Substitutions in a minibinder against an Lrp/AsnC family regulator

The target was an Lrp/AsnC family transcriptional regulator from a Chloroflexota bacterium.

Target sequence: MLDNLDLNIIQILEEDGRQRFVDIAARMGVAEGTIRKRVKKLLDGNIIKIKAYPNPKRLGFNVIAVMGLQVQMSALRHVAQILEAKPSVQWLAFVTGRYDMLALVIEKTTEDLSRFIEREISAIPSITKTETFINLDVVKGLMSNTIGLIESLKTAKR

Starting binder sequence: DNSEYKSYQIFQNEKGTFILIIFDGEDPYVVLDSDGELDLYQTKEDALDVAEDVIETGDYDLAKV

Predicted structure:
Amino acid sequence: MLDNLDLNIIQILEEDGRQRFVDIAARMGVAEGTIRKRVKKLLDGNIIKIKAYPNPKRLGFNVIAVMGLQVQMSALRHVAQILEAKPSVQWLAFVTGRYDMLALVIEKTTEDLSRFIEREISAIPSITKTETFINLDVVKGLMSNTIGLIESLKTAKR
Amino acid sequence: DNSEYKSYQIFQNEKGTFILIIFDGEDPYVVLDSDGELDLYQTKEDALDVAEDVIETGDYDLAKV
């Protein structure tokens, strides 16, 4: 189903997803309308995805933390349901060993993180221990899901 | 390996313990020790060494988060 033009388009967009169709067309020696149709086919067919990876710091979220949680075993799934609904919780995972769950939490300030812990985490009695790990560095990689953060900026209320 | 497709983030708690999150594209993973438990590091350098080894070799036990 994919021909050599399709494969070349994929390679070009892997290098830079912002490539203009006119520039791709010039490189390939074809009409811009041909490139536009091919890229649409690739996107509609789920052969490629093109995504924005917002920088949380540029959106005002300056505190990125992982929380290690010890949770009463009988309450694991209940706690997970509560936490994954919270806008500050970007992802949540069950783990074994020192912790039962890990949560990635993003907030605007350290005061907001402290408030989140006091109001949201401490209110859950089946969480028996928390440890907070602050992000030191992002060597390579972007936050993969900022939809919840953006929605919290739009709908932020008391 | 395809180190260009993987990245990592390092986090530290107030006691100086570190954890490592590995990204394979968009997907986050944690590193597991030989007992299948979350691996923890006592120095940033140890976490960095593991991160580079995971990217270079791919021989580590990873669990998707």

All structures and binding changes described here were predicted by a computational model, and none was observed experimentally.

The first variant changed glutamine 9 to leucine in the binder's first strand, and it scored about level with the starting design. Gln9 had rested against the target's Val138. Leucine kept that contact and also reached the target's Leu142, as did the binder's Phe23. The added nonpolar contact brought no predicted gain, so Gln9 stayed.

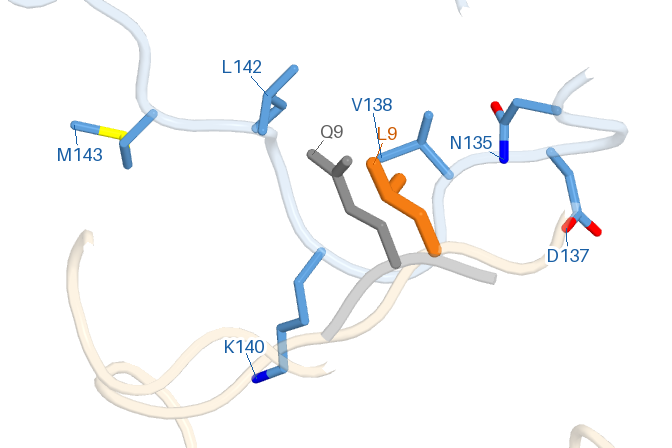
Glutamine 9 to leucine near the target's Val138 and Leu142, with the old side chain in gray, the new one in orange and target residues in blue. Each close-up shows one of several predicted models, with close polar atoms joined by dashes; the discussion ignores those that don't recur across predictions.

Changing glutamate 4 to methionine together with isoleucine 21 to threonine made the binder less likely to bind, by the model. Glu4, in a loop, had only grazed the target's Lys140, while Ile21, in the second strand, had lain against the target's Trp91. The variant could not be placed reliably and was dropped. A smaller, more polar threonine may cover the indole ring poorly, but the two substitutions were not separated.

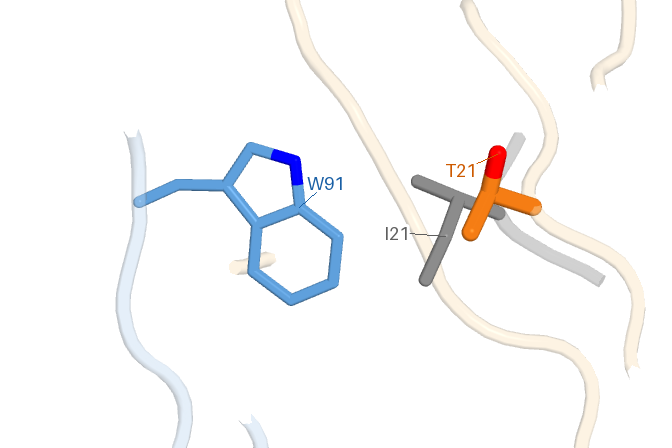
Isoleucine 21 to threonine, with the target's Trp91.

Isoleucine 21 to tryptophan, made alone, was disfavored by the calculation. Where isoleucine had met the target's Trp91, there was now no dependable arrangement of the two chains to inspect. Tryptophan is hydrophobic but much bulkier, so the space may have been too tight for it. Ile21 was retained.

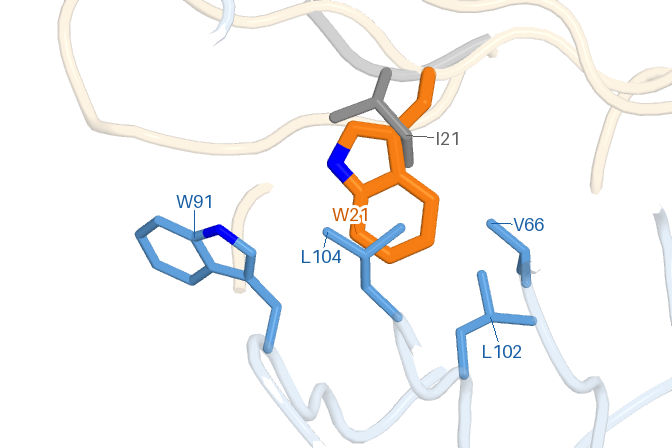
Isoleucine 21 to tryptophan among the target's Val66, Trp91, Leu102 and Leu104.

With phenylalanine 18 to glutamine, in the second strand, the variant came out behind the starting design in the prediction and was discarded. The binder's Phe18 had leaned on the target's Leu136, and without it the complex became uncertain. A polar amide is probably a poorer cover for a leucine side chain than an aromatic ring is.

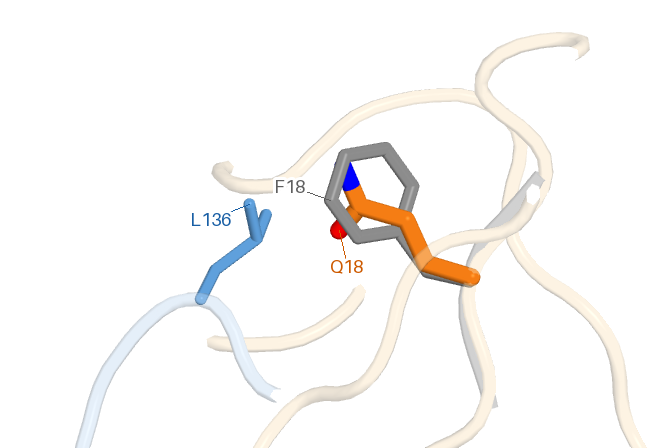
Phenylalanine 18 to glutamine beside the target's Leu136.

Isoleucine 21 to leucine left the predicted binding essentially unchanged. Leucine sat against the target's Trp91 just as isoleucine had. Taken with the threonine and tryptophan variants, this suggested that the position suits a medium-sized aliphatic side chain, with some freedom in its branching. The starting design remained the best design so far.

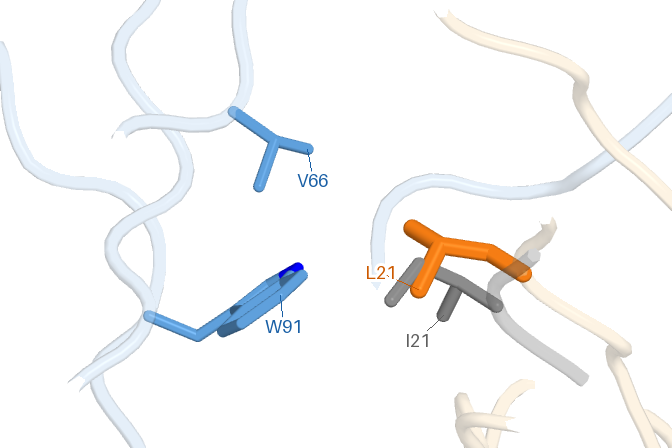
Leucine in place of isoleucine 21, with the target's Val66 and Trp91.

The substitution of leucine 38 to glycine, in a binder loop, was computed to be unfavorable and was not kept. Leu38 had nestled against the target's Tyr99 and Leu102, whereas the glycine variant had no well-defined placement. Glycine removes the side chain and loosens the backbone, and either effect could have unsettled this hydrophobic contact.

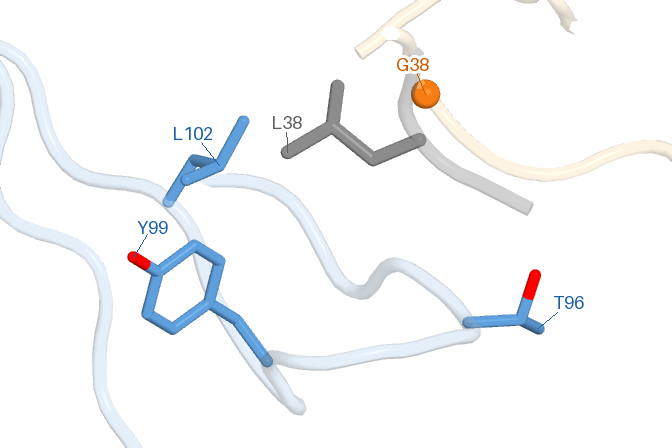
Leucine 38 to glycine near the target's Thr96, Tyr99 and Leu102.

A variant with tyrosine 8 to aspartate, in the first strand, scored below the best design so far. Tyr8 had touched the target's Val139 and formed a backbone hydrogen bond with the target's Lys140. The model could not position the new variant with confidence. Aspartate is short, charged and a poor strand former, so it plausibly suited neither the valine nor the backbone pairing. Tyr8 stayed.

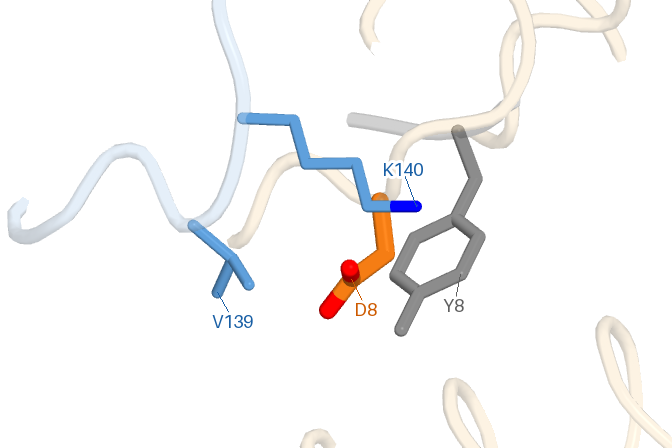
Tyrosine 8 to aspartate, with the target's Val139 and Lys140.

Serine 7 to threonine, also in the first strand, was neither favored nor disfavored by the calculation. Serine had contacted the target's Lys140 and hydrogen-bonded to its backbone. Threonine kept the contact but lost the bond, which suggested that this bond was dispensable or that its loss was offset. The substitution was not carried forward.

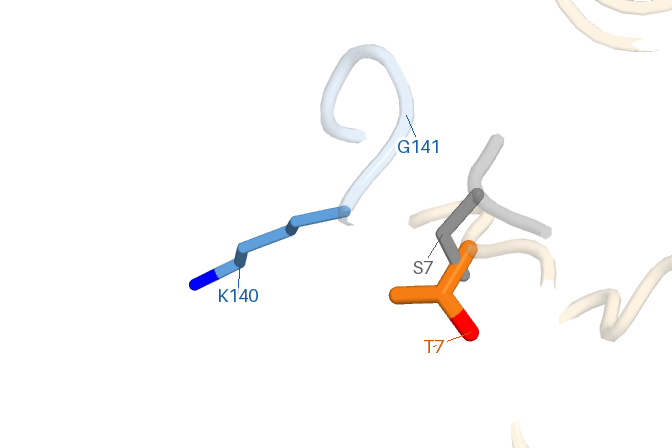
Serine 7 to threonine next to the target's Lys140 and Gly141.

After valine 30 to lysine, in the third strand, the binder was less likely to bind, by the model. Val30 had only brushed the target's Leu102, yet the variant gave no trustworthy complex and was set aside. So light a contact hardly explained the result. A charge may have been unwelcome near the leucine, or the binder's own fold may have suffered.

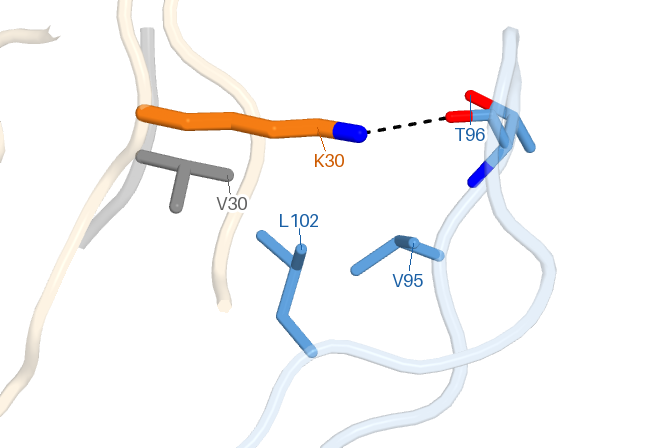
Valine 30 to lysine near the target's Val95, Thr96 and Leu102.

Tyrosine 8 to leucine and glutamine 12 to phenylalanine, both in the first strand, together came out about even in the prediction. Leu8 still touched the target's Val139 and now paired its backbone with both Val139 and Lys140. Like Gln12, Phe12 made a backbone hydrogen bond with the target's Ile134 and lay against Leu136. The binder shifted, bringing its Ile10 to the target's Val139 and its Phe23 to Trp91, while its Ser7 lost hold of Lys140. Strand pairing thus survived different side chains, but neither substitution was adopted.

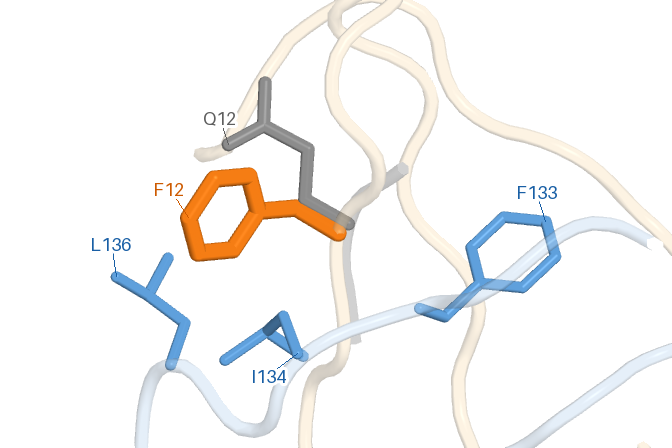
Glutamine 12 to phenylalanine, with the target's Phe133, Ile134 and Leu136.

The calculation disfavored phenylalanine 11 to valine, in the first strand. The binder's Phe11 had filled a largely hydrophobic pocket lined by the target's Ile64, Ala65, Val66, Leu104, Phe133, Ile134 and Asn135. With valine, the binder found no reliable position. The short side chain presumably left much of the pocket empty, and Phe11 was kept.

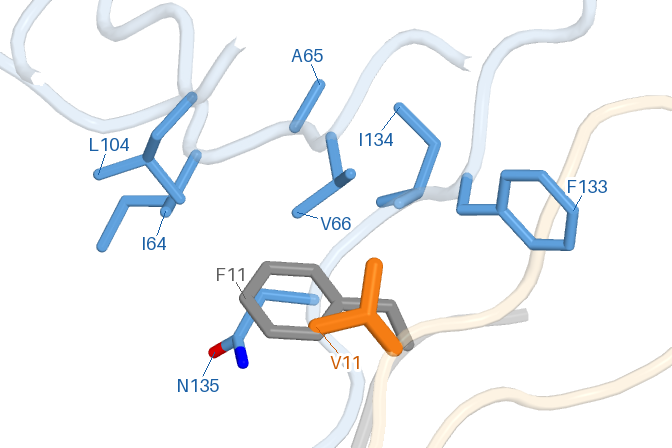
Phenylalanine 11 to valine, overlaid on the earlier design's pose, with the target's Ile64, Val66, Leu104 and Phe133.

Phenylalanine 23 to tyrosine, in the second strand, was computed to be favorable. Phe23 had made no lasting contact with the target, whereas tyrosine lightly touched the target's Trp91, Leu104 and Leu142. The hydroxyl extends the ring's reach and can form hydrogen bonds, which may have helped, though such faint contacts did not fully explain the gain. This variant became the best design so far.

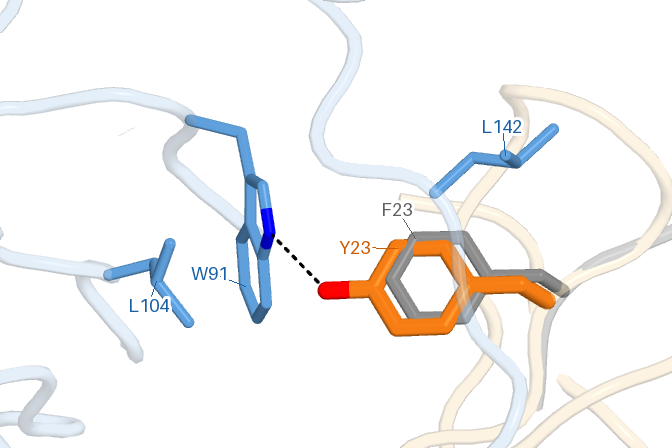
Phenylalanine 23 to tyrosine among the target's Trp91, Leu104 and Leu142.

Combining phenylalanine 11 to leucine with leucine 38 to isoleucine gave a variant that scored far below the Tyr23 design. Phe11 had occupied the pocket around the target's Val66 and Phe133. Leu38 had met the target's Tyr99 and Leu102 and, in that design, also made a backbone hydrogen bond with Thr96. No credible complex emerged, and the pair was rejected. Both substitutions preserved hydrophobicity, so side-chain shape probably mattered at one or both sites.

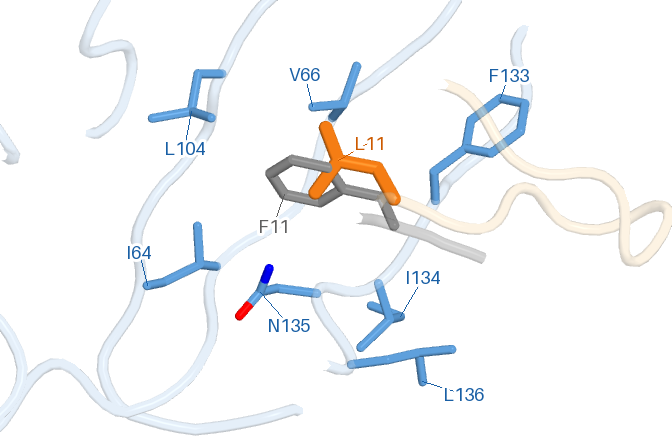
Phenylalanine 11 to leucine, overlaid on the earlier design's pose, with the target's Ile64, Val66, Leu104 and Phe133.

Glutamine 9 to phenylalanine with glutamine 12 to valine, both in the first strand, came out ahead in the prediction. In the Tyr23 design Gln9 had touched the target's Val139, and Phe9 instead reached Leu142 and Met143. Val12 preserved the backbone bond to the target's Ile134 and the contact with Leu136. The binder's Tyr23 gained the target's Met143, its Ile19 moved from Leu102 to Val66, and its Gly36 and Glu37 lost Thr96. The aromatic ring may have suited the nonpolar target loop, and valine favors strands, but their contributions were not isolated. Both were carried forward.

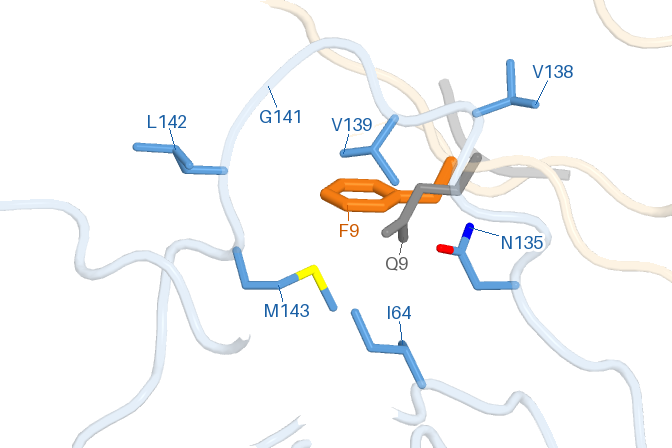
Glutamine 9 to phenylalanine near the target's Val139, Leu142 and Met143.

Phenylalanine 11 to leucine, paired with lysine 44 to arginine, made the binder much less likely to bind, by the model. Lys44, in the binder's helix, had no persistent target contact, while Phe11 had still filled its pocket. The placement of the variant was unresolved, and it was dropped. An effect of arginine could not be excluded, but every variant lacking Phe11 had fallen behind, which pointed to the loss of its large, flat ring.

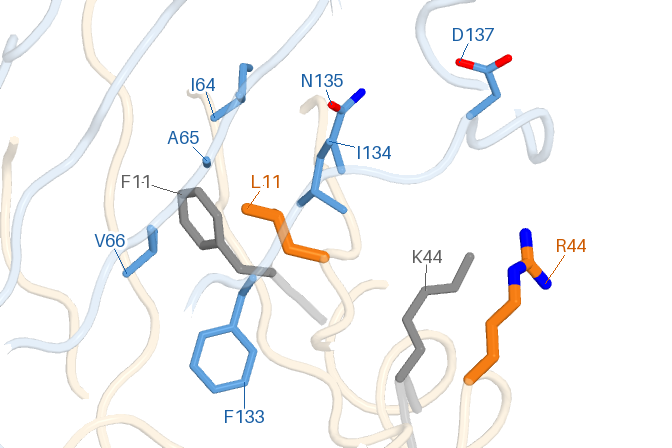
Phenylalanine 11 to leucine and lysine 44 to arginine, with target residues including Ile64, Val66, Phe133 and Asp137.

Glutamate 37 to lysine, in a binder loop, was favored by the calculation and became part of the best design so far. Glu37 had touched the target's Gly97, and lysine touched both Thr96 and Gly97. The binder's Gly36 and Leu38 gained backbone hydrogen bonds to the target's Thr96. Farther away, the binder's Lys15 formed a salt bridge with the target's Glu131, and its Ile19 lost Val66. Lys37 made no salt bridge of its own, so the benefit may have come from better seating of the loop.

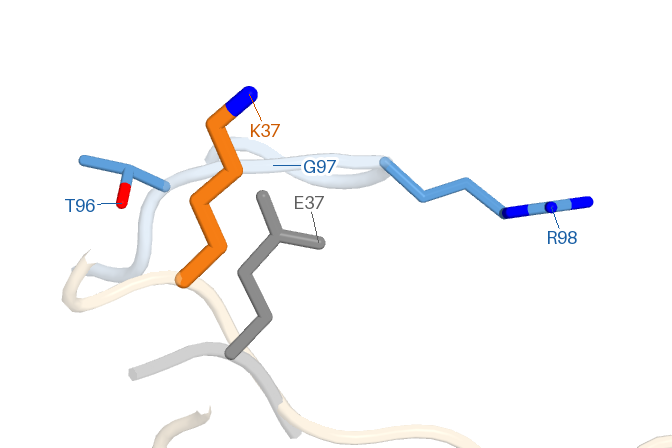
Glutamate 37 to lysine beside the target's Thr96, Gly97 and Arg98.

A variant carrying aspartate 1 to serine and isoleucine 19 to leucine scored above the Lys37 design, and both substitutions were kept. Neither residue at the binder's N-terminus made steady contact with the target. In the second strand, Ile19 had touched only the target's Phe133, while Leu19 also reached Val66 and Leu102. The binder's Leu40 joined it on Phe133. Leucine branches farther from the backbone and may have filled this hydrophobic patch better, although it was never tried without Ser1.

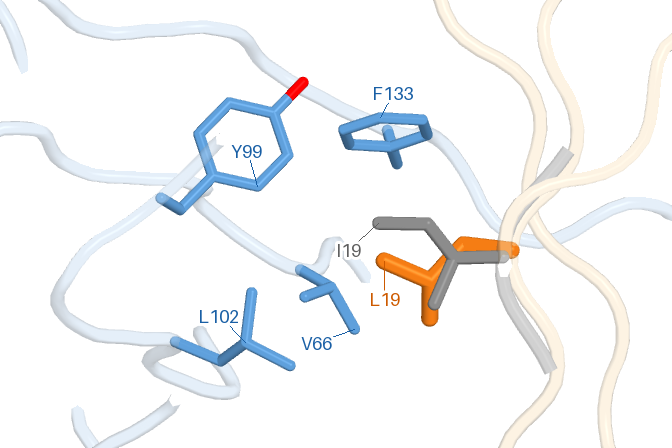
Isoleucine 19 to leucine among the target's Val66, Tyr99, Leu102 and Phe133.

Phenylalanine 9 to methionine was computed to be roughly neutral. Phe9 had by then contacted the target's Val139, Leu142 and Met143. Methionine kept Leu142 but otherwise turned toward the target's Ile64, Asn135 and Val138. The binder's Tyr8 lost its backbone bond and contact with the target's Lys140, its Ser7 moved from Gly141 to Lys140, and its Tyr23 gained Leu142. A flexible nonpolar side chain apparently traded one set of contacts for a comparable one, and Phe9 stayed.

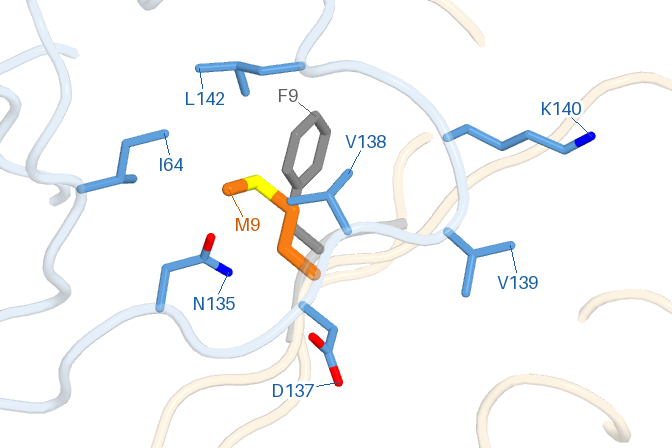
Phenylalanine 9 to methionine, with the target's Ile64, Asn135, Val138, Val139 and Leu142.

The best design overall carried Ser1, Phe9, Val12, Leu19, Tyr23 and Lys37. It came out far ahead of the starting design in the prediction, and its interface was modelled with confidence.

Final binder sequence: SNSEYKSYFIFVNEKGTFLLIIYDGEDPYVVLDSDGKLDLYQTKEDALDVAEDVIETGDYDLAKV

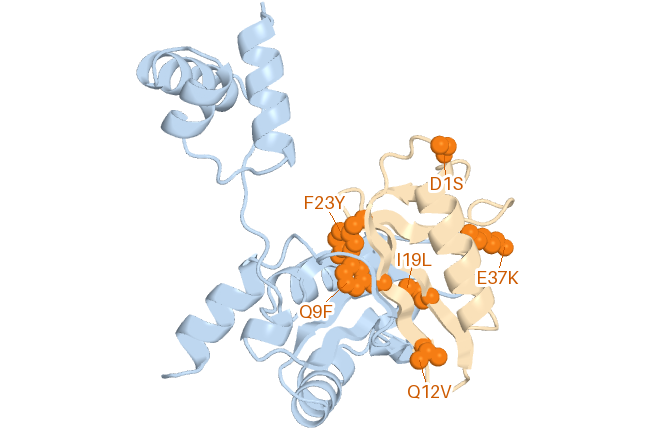
The whole final complex, with the target in pale blue, the binder in pale orange and the side chains that differ from the start as orange spheres.

Against this target, the predictions favored a binder strand that pairs with the target's backbone at Ile134, Leu136 and Lys140 and sets phenylalanine 11 into the pocket around Ile64, Val66, Leu104 and Phe133. The rest of that strand was more forgiving. Binder position 8 accepted tyrosine or, in a paired change, leucine. Position 9 did equally well with phenylalanine or methionine near the target's Leu142, and position 12 kept its backbone bond as glutamine, phenylalanine or valine.

Around the strand, the predictions favored hydrophobic side chains of fitting size. These were the binder's Phe18 on the target's Leu136, Leu19 between Val66, Leu102 and Phe133, isoleucine or leucine at 21 on Trp91, and Leu38 against Tyr99 and Leu102. Tyrosine was preferred to phenylalanine at binder position 23, where it finally hydrogen-bonded to the target's Trp91 and touched Met143. Lysine was preferred to glutamate at 37, in the loop that bonds to the target's Thr96.

The calculations argued against smaller aliphatic residues at binder position 11, aspartate at 8, glutamine at 18, tryptophan at 21, lysine at 30 and glycine at 38. Threonine at 21 and isoleucine at 38 also fell behind, but only in variants with a second substitution.